Target: a DUF4440 domain-containing protein from Pontibacter

Target sequence: MKKLFLILLLATSVLYTSKAQQTAAPQADVASIEAITAAGLKIISGPKGQQRDMEAFKALFLPNAQMGGVFYKGDSSFVRLTTVENFADRNGPAYAEMGFYENQLALRIERFGKLATAFQTYETRMGSPTGKVEDRGVNTYQLVYDQGRWWIASLLFTPETATQPIPKKYLK

Starting minibinder sequence: KEVSGKDQLAQLQIYAFFGEEVEKVFEPDESATEEEKKARLKNLISAQKEDYGFNDEQIENFMDFMERL

This is the structural model for those sequences.
């Protein structure tokens, strides 16, 4: 009786978790490393007034996955870390309020079995998908293959600066 | 009045990194005036080591951004 009760509780918990993840992450978006790193950019990009599907965004990541970056002010730098939930809840509305577009310039992948890293060079535009590039930088991903799909375990990014231009090898 | 793409990107970055602290400035506080909220936001931004150096106009633009959220 106690064993059966515990199994039912675990099964109920798994069902709720699985349903939420299944409805928010299309398989095509998580089938390959190229797909999952493109899906993140696609979801956050769009015109002012368009709601971003931040449930789909969160579904790209493992539970408790880490987001953050290294940022610069002049010669100083600082690190900020956040949760995927906090990032999505704050930045989804902010992207929609402004019109925000981030696209990939290059992608480098190192894979060993079910573990991979990706190094994605990006550029951003505000308000319009064409015209002035406001920023460039790099997204770095730690990726795992599990439960028949890829997951983002960590996404850290850093912008290009005037004193640290993106090397040519990361633009191709 | 239109906010430049550069300033919009700075607003996004500040909200992304100081979002919790920024949201505390905008929590319901019926004792706080609009000018007190501006002062708290300016102090928050200027007190960080990563100070963005926002002038008064940029602070007002940040306040407007937060109100639209």
């Amino acid at each position: 009786m106690k064993k059966l009760f515990l199994i039912l509780l675990l099964a109920t918990s798994v069902l709720y978790t699985s349903k939420a993840q299944q409805t928010a992450a299309p398989q095509a978006d998580v089938a390959s490393i190229e797909a999952i790193t493109a899906a993140g950019l696609k979801i956050i990009s769009g015109p002012k007034g368009q709601q971003r599907d931040m449930e789909a965004f969160k579904a790209l990541f493992l539970p408790n996955a880490q987001m953050g970056g290294v940022f610069y002010k002049g010669d100083s730098s600082f690190v900020r870390l956040t949760t995927v939930e906090n990032f999505a809840d704050r930045n989804g509305p902010a992207y929609a309020e402004m019109g925000f577009y981030e696209n990939q310039l290059a992608l480098r992948i190192e894979r060993f079995g079910k573990l991979a890293t990706a190094f994605q060079t990006y550029e951003t535009r505000m308000g319009s998908p064409t015209g002035k590039v406001e920023d460039r930088g790099v997204n770095t991903y730690q990726l795992v293959y599990d439960q028949g799909r890829w997951w983002i375990a960590s996404l850290l990014f850093t912008p290009e600066t005037a004193t640290q231009p993106i090397p040519k090898k990361y633009l191709k | 009045k239109e906010v430049s793409g550069k300033d919009q990107l700075a607003q996004l970055q500040i909200y992304a990194f100081f979002g919790e602290e920024v949201e505390k400035v905008f929590e319901p506080d019926e004792s706080a005036t609009e000018e007190e909220k501006k002062a708290r936001l300016k102090n928050l931004i200027s007190a960080q080591k990563e100070d963005y150096g926002f002038n008064d106009e940029q602070i007002e633009n940040f306040m407007d951004f937060m109100e639209r959220l």

All structures and effects on binding described here come from computation, not from experiment.

## Step 1: L12T/A16K

Q: The starting design serves as the first reference. What happens when its first helix takes the edits L12T/A16K?

A: Predicted affinity decreases sharply, and the reference stays. The binder's L12 lies among target A94, Y95, M98, F100 and M126, while its A16 makes no lasting contact. The variant cannot be placed reliably on the target. Threonine is smaller and more polar than leucine and may fill that hydrophobic patch poorly, while lysine may be too long for position 16. Either edit could be responsible.

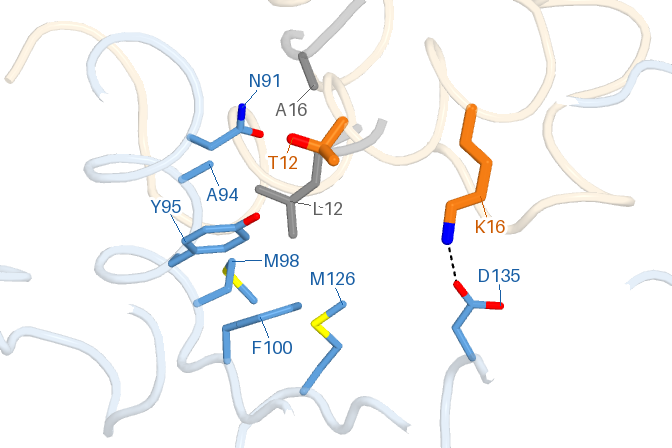
Binder edits L12T/A16K near target N91, A94, Y95, M98, F100, M126 and D135, with old side chains in gray, new ones in orange and target residues in blue. Only one of the repeated predictions is pictured each time, with dashes for its possible hydrogen bonds; the text counts only contacts that most of the models share.

## Step 2: Q11M

Q: How does the binder fare with Q11M, also in helix 1?

A: The edit is predicted to be tolerated, with no real gain, and is not kept. The binder's Q11 only grazes target M98, whereas methionine settles against it. Two methionines make a reasonable nonpolar pair, but this added contact seems to count for little.

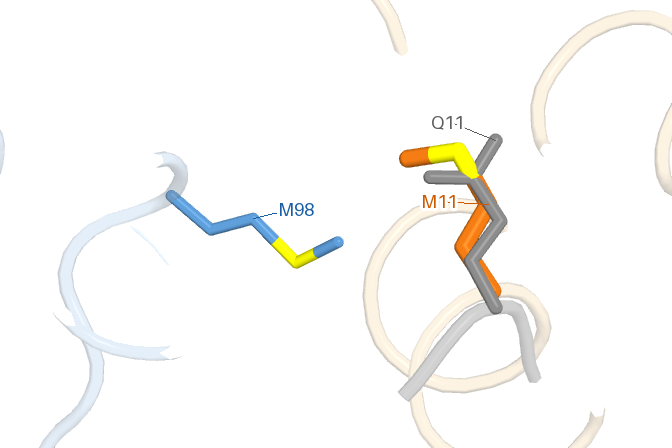
Binder edit Q11M beside target M98.

## Step 3: F18I

Q: What does F18I do, further along the same helix?

A: It is predicted to be severely damaging and is dropped. The binder's F18 has no steady partner on the target in the reference, yet with isoleucine the complex becomes uncertain, so the contacts do not explain the loss. The ring may support the binder's own fold, or the β-branched isoleucine, which forks close to the backbone, may suit the helix less well.

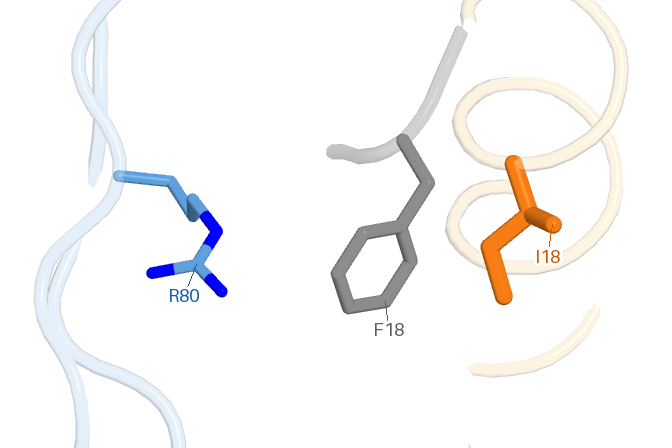
Binder edit F18I near target R80, with the variant laid onto the earlier design's pose.

## Step 4: A16P

Q: What is the effect of A16P within helix 1?

A: The variant is a far poorer predicted binder, so alanine stays. The binder's A16 has no regular target contact to lose, but with proline no trustworthy binding arrangement emerges. Proline lacks the backbone NH needed for helical hydrogen bonding, and it probably distorts the helix that presents L12, Y15 and F17 to the target.

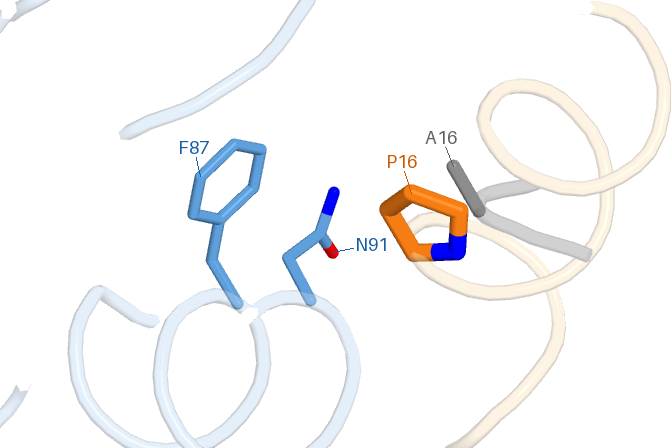
Binder edit A16P near target F87 and N91.

## Step 5: G5E

Q: How does G5E, at the start of helix 1, compare with the reference?

A: It underperforms in silico by a wide margin and is discarded. The binder's G5 brushes target M126 and E134, and its neighbour K6 makes a backbone hydrogen bond to that same E134. With glutamate, the binder's position is no longer well defined. A side chain may crowd this close approach, and a negative one could also repel target E134.

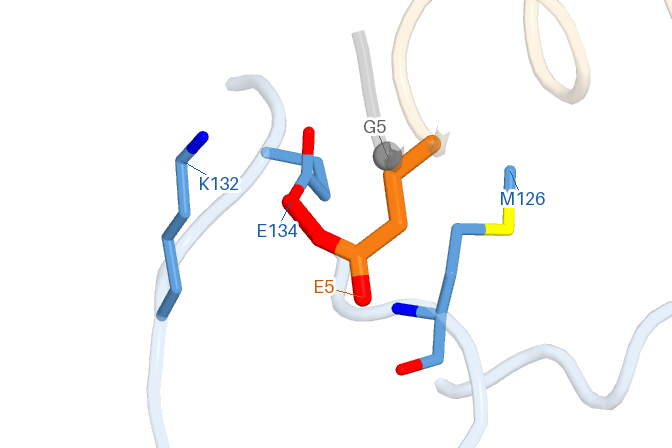
Binder edit G5E near target M126, K132 and E134.

## Step 6: Y15F

Q: What follows from Y15F, which removes a hydroxyl group from helix 1?

A: This edit is expected to hurt, and tyrosine is retained. The binder's Y15 rests against target R90 and A94, while the phenylalanine variant yields no dependable model of the complex. The hydroxyl may suit the polar surroundings of the arginine, although no hydrogen bond is seen that would confirm this.

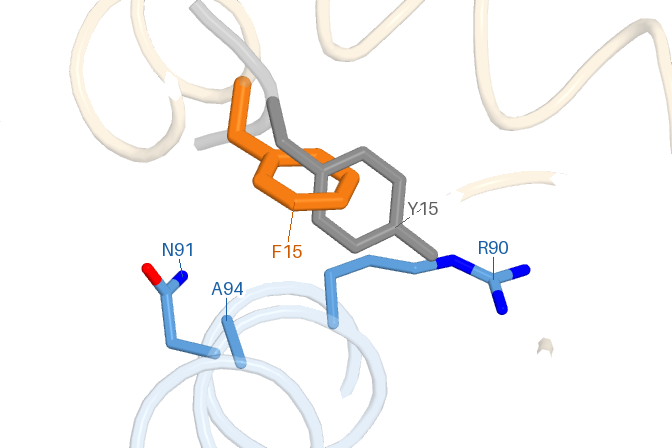
Binder edit Y15F near target R90, N91 and A94.

## Step 7: Q8V/E50W

Q: What about Q8V in helix 1 together with E50W in helix 2?

A: Predicted affinity decreases, leaving the reference unchanged. The binder's Q8 lies against target M98 and M126, and its E50 has no consistent contact. How the variant would sit is unclear. Valine is shorter than glutamine and less suited to a helix, and tryptophan adds considerable bulk, but their effects cannot be separated.

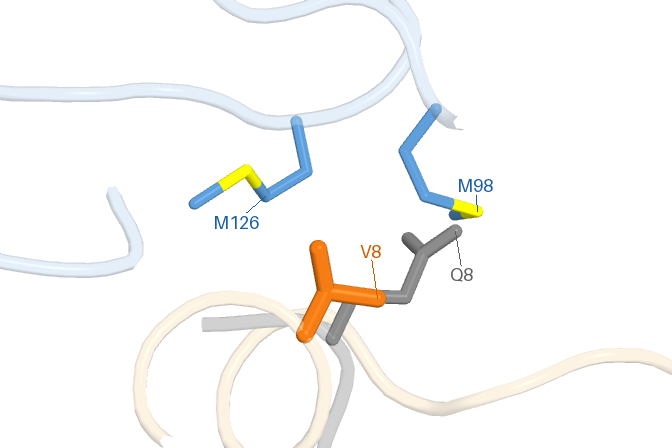
Binder edit Q8V near target M98 and M126.

## Step 8: A16S

Q: How does the design respond to A16S in helix 1?

A: It outperforms the reference in silico and takes its place. Where alanine had no steady contact, the binder's S16 forms a hydrogen bond to target N91. Serine plausibly suits the site because it offers a hydroxyl to the asparagine's amide while adding little bulk. Other contacts shift too: binder F18 now meets target R80, binder K49 meets target K73, and binder L12 loses touch with target M126.

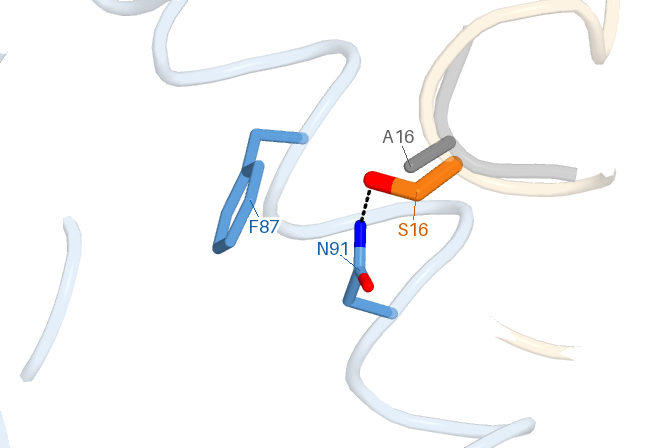
Binder edit A16S near target F87 and N91.

## Step 9: Q13Y/D51Y

Q: With S16 in place, what do Q13Y in helix 1 and D51Y in helix 2 bring?

A: Predicted affinity is essentially unchanged, and the pair is not adopted here. The binder's Q13 only skims target D135, whereas Y13 hydrogen-bonds to it and leans on target F157 and P159. Binder position 51 trades a faint contact with target Y72 for packing against target F78. Tyrosine is a sensible match for these ring-shaped side chains, and the contacts do not explain why no benefit appears.

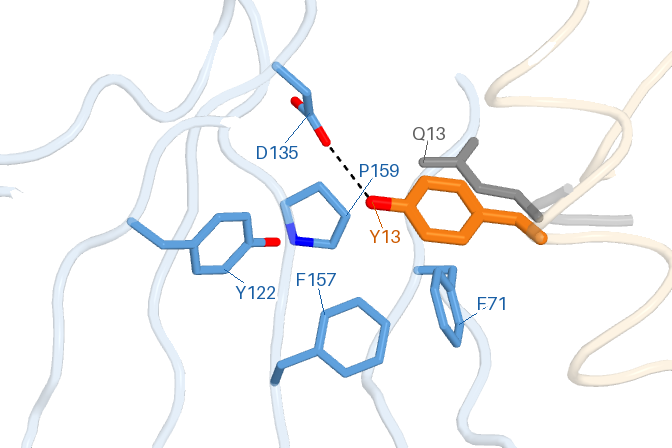
Binder edit Q13Y near target F71, Y122, D135, F157 and P159.

## Step 10: Q8I/F17W

Q: What comes of Q8I/F17W, both in helix 1?

A: The pair is expected to hurt badly and is set aside. In the reference, binder Q8 touches target M98 and M126. Binder F17 nestles against target F71, R80 and F157, and makes a backbone hydrogen bond to R80. The variant has no convincing placement. Tryptophan may be too large for the space that phenylalanine occupies, although the β-branched isoleucine could also be at fault.

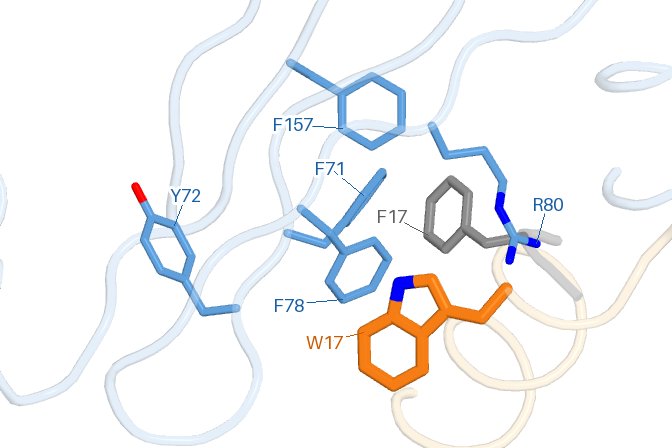
Binder edit F17W near target F71, Y72, F78, R80 and F157.

## Step 11: Q13Y/D51Y/G53D/D64E

Q: What happens with Q13Y/D51Y/G53D/D64E, which adds a loop edit and a helix 3 edit to the tyrosines of step 9?

A: The combination is predicted to be advantageous, and all four edits enter the reference. Binder Y13 replaces glutamine's weak touch on target D135 with a hydrogen bond, and lies against target F71, F157 and P159. Binder Y51 again meets target F78. In the loop, D53 comes lightly against target K73, where glycine had no steady contact, while binder K49 loses its contact with that lysine. Binder position 64 has no stable target partner before or after.

Since the tyrosines alone were neutral, the gain appears to need G53D, D64E or both, possibly acting with them. A negative charge near target K73 is a plausible contributor.

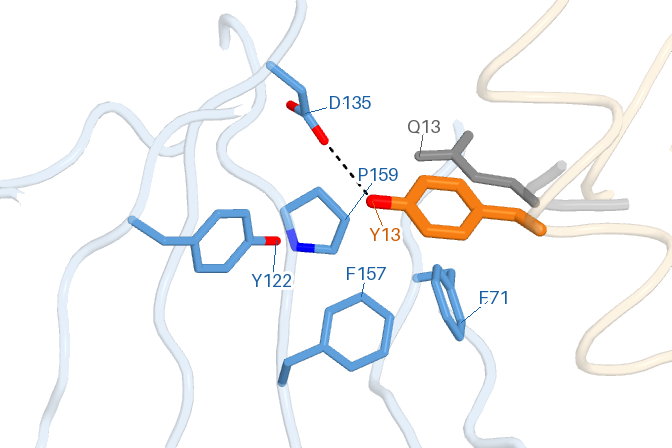
Binder edit Q13Y near target F71, Y122, D135, F157 and P159.

## Step 12: Q8L/Q11F

Q: How do Q8L/Q11F in helix 1 affect this reference?

A: They are predicted to be tolerated, with no advantage, and are left out. Binder L8 keeps glutamine's contact with target M98, while F11 loses the slight touch that Q11 had on it. Binder L12 also gains contact with target N91. Leucine's acceptance fits the idea that β-branching, more than hydrophobicity, was a problem at position 8, although valine and isoleucine were never tested alone.

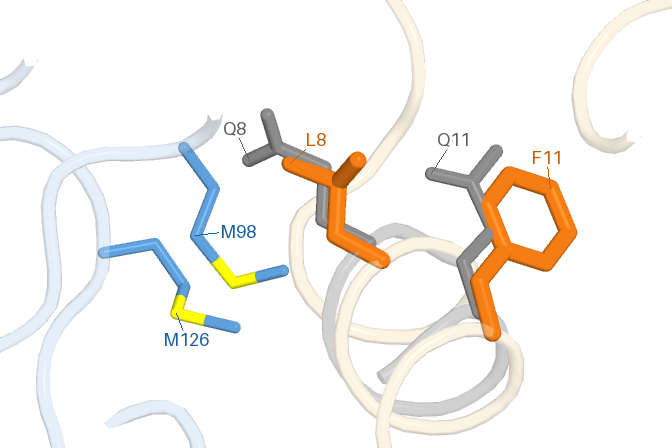
Binder edits Q8L/Q11F near target M98 and M126.

## Step 13: Q8L/Y13K/S16A/N61Y

Q: What is the result of Q8L/Y13K/S16A/N61Y, spread over helices 1 and 3?

A: Predicted affinity decreases steeply, so none is carried forward. No reliable complex is obtained. Y13K removes the ring that lay against target F71, F157 and P159, along with the hydroxyl bonded to target D135. S16A removes the hydrogen bond to target N91. These are the likelier causes, since Q8L, next to target M98, was tolerated in step 12 and binder N61 has no steady target contact. Still, no single edit is isolated.

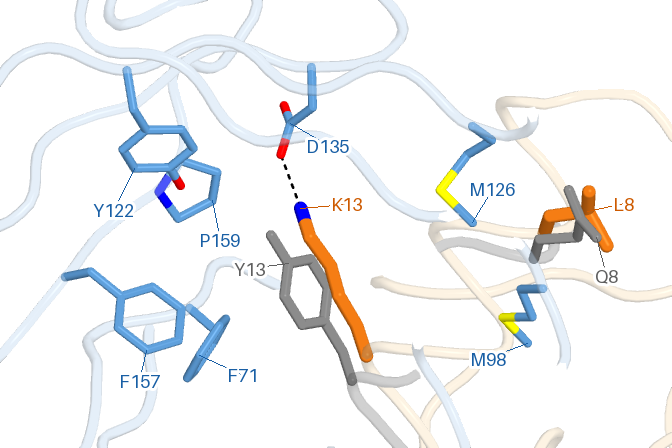
Binder edits Y13K and Q8L near target F71, M98, Y122, M126, D135, F157 and P159.

## Step 14: L12I/F17L/E23K/F65L

Q: How does the binder take L12I/F17L/E23K/F65L, again in helices 1 and 3?

A: The set is predicted to be heavily damaging and is rejected. In the reference, binder L12 sits against target Y95, M98 and F100, and binder F17 against target G68, F71, R80 and F157. Binder E23 forms a salt bridge with target R90, and binder F65 covers target A94, E97 and M98. The variant's position is left in doubt. Reshaping the leucine and shrinking both rings probably loosens the hydrophobic fit, while lysine could repel target R90. The share of each edit is unknown.

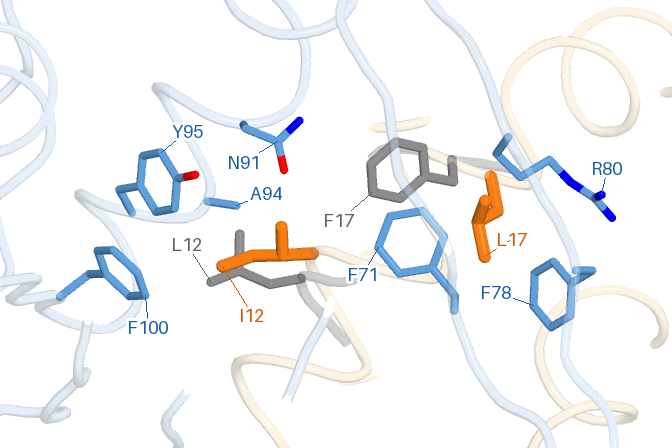
Binder edits F17L and L12I near target F71, F78, R80, N91, A94, Y95 and F100.

## Step 15: K38E/E50N

Q: What do K38E/E50N, both in helix 2, change?

A: They yield a better predicted binder, which becomes the reference. Binder E50 made only glancing contact with target K73, whereas N50 forms a backbone hydrogen bond to it. Binder D53 now makes a salt bridge with the same lysine, although binder Y13 loses its hydrogen bond to target D135. A firmer hold on target K73 may explain the gain. Binder position 38 has no steady contact with either side chain, but an indirect contribution remains possible.

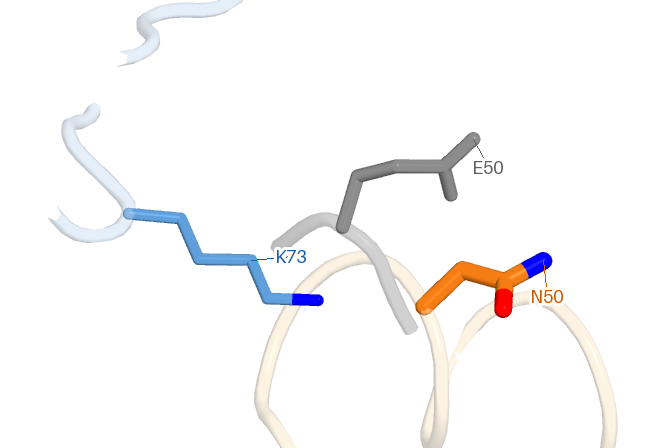
Binder edit E50N beside target K73.

## Step 16: S31D/A47L

Q: What about S31D in a loop, combined with A47L in helix 2?

A: The pair is expected to help, and both edits join the reference. Neither binder position has a persistent target contact before or after, so the interface offers no explanation. Aspartate might steady the loop, or leucine might improve packing within the binder, but both ideas are conjecture.

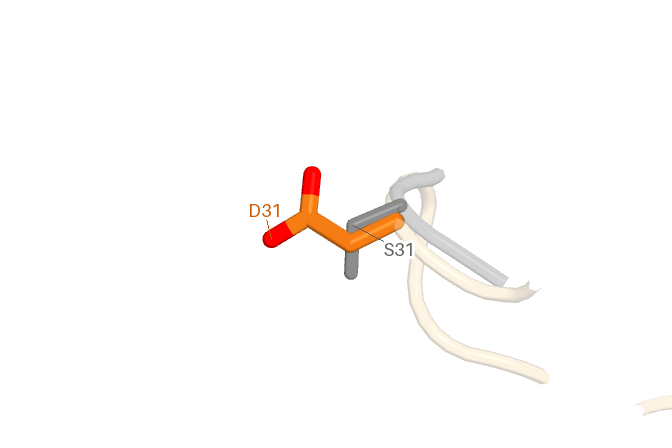
Binder edit S31D, with no target residue close enough to be drawn.

## Step 17: E20D/Y52M

Q: How does E20D in helix 1 fare alongside Y52M in helix 2?

A: The variant underperforms in silico and is not kept. Binder D20 forms a salt bridge with target R90, which E20 only brushed. However, M52 loses tyrosine's light contact with target F78, and binder F17 loses contact with target T82. Those losses, or aspartate's weaker preference for helices, may outweigh the new charge pair.

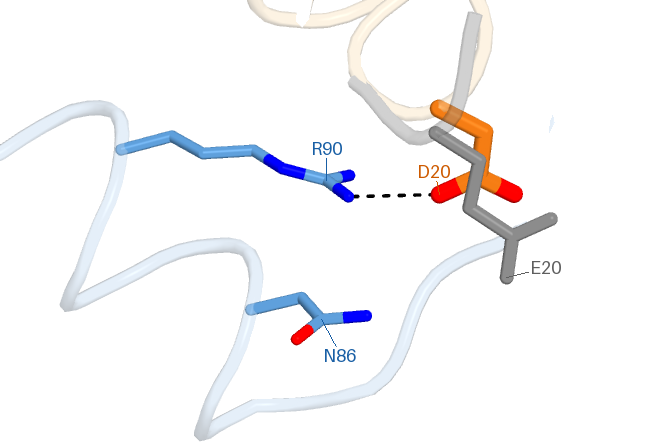
Binder edit E20D near target N86 and R90.

## The resulting design

The best design overall is the reference from step 16, carrying Q13Y/A16S/S31D/K38E/A47L/E50N/D51Y/G53D/D64E. It is a far better predicted binder than the start, and its interface is modelled with confidence.

Final sequence: KEVSGKDQLAQLYIYSFFGEEVEKVFEPDEDATEEEKEARLKNLISLQKNYYDFNDEQIENFMEFMERL

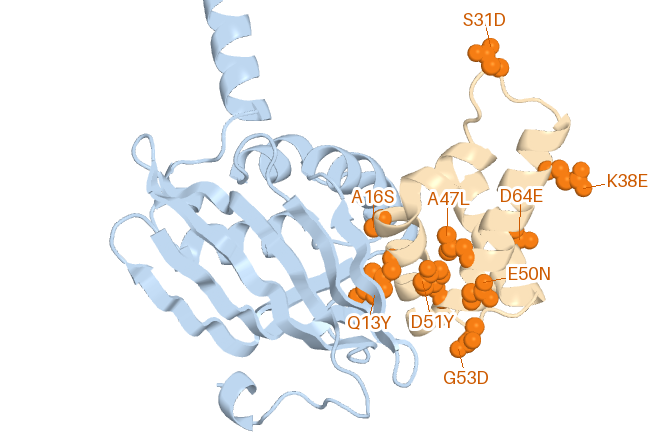
The whole final complex, with the target in pale blue, the binder in pale orange and side chains that differ from the start as orange spheres.

## What this target wants

The predictions favor an intact helix 1 that engages two largely hydrophobic areas. On one side, binder L12 fits against target A94, Y95, M98 and F100, with binder F65 from helix 3 alongside. On the other, binder F17 meets target G68, F71, R80, T82, F87 and F157, flanked by the binder's aromatic Y13, F18 and Y51. Variants that changed L12 or F17 all did much worse in silico, though always with other edits present.

Among polar contacts, the predictions favor a small hydrogen-bonding serine at binder position 16 for target N91, and tyrosine over phenylalanine at position 15 beside target R90. In the final model, binder E21, E23 and D53 pair with target R80, R90 and K73 respectively, and binder R68 pairs with target E97. Backbone hydrogen bonds link binder K6, F17 and N50 to target E134, R80 and K73.

Binder position 11 appears permissive, and position 8 accepts glutamine or leucine. The predictions argue against glutamate in place of G5, proline at 16 and isoleucine at 18, and more tentatively against β-branched residues at 8 and 12 or a positive charge at 23. They also show that a new contact need not raise predicted affinity, and that edits with no target contact can.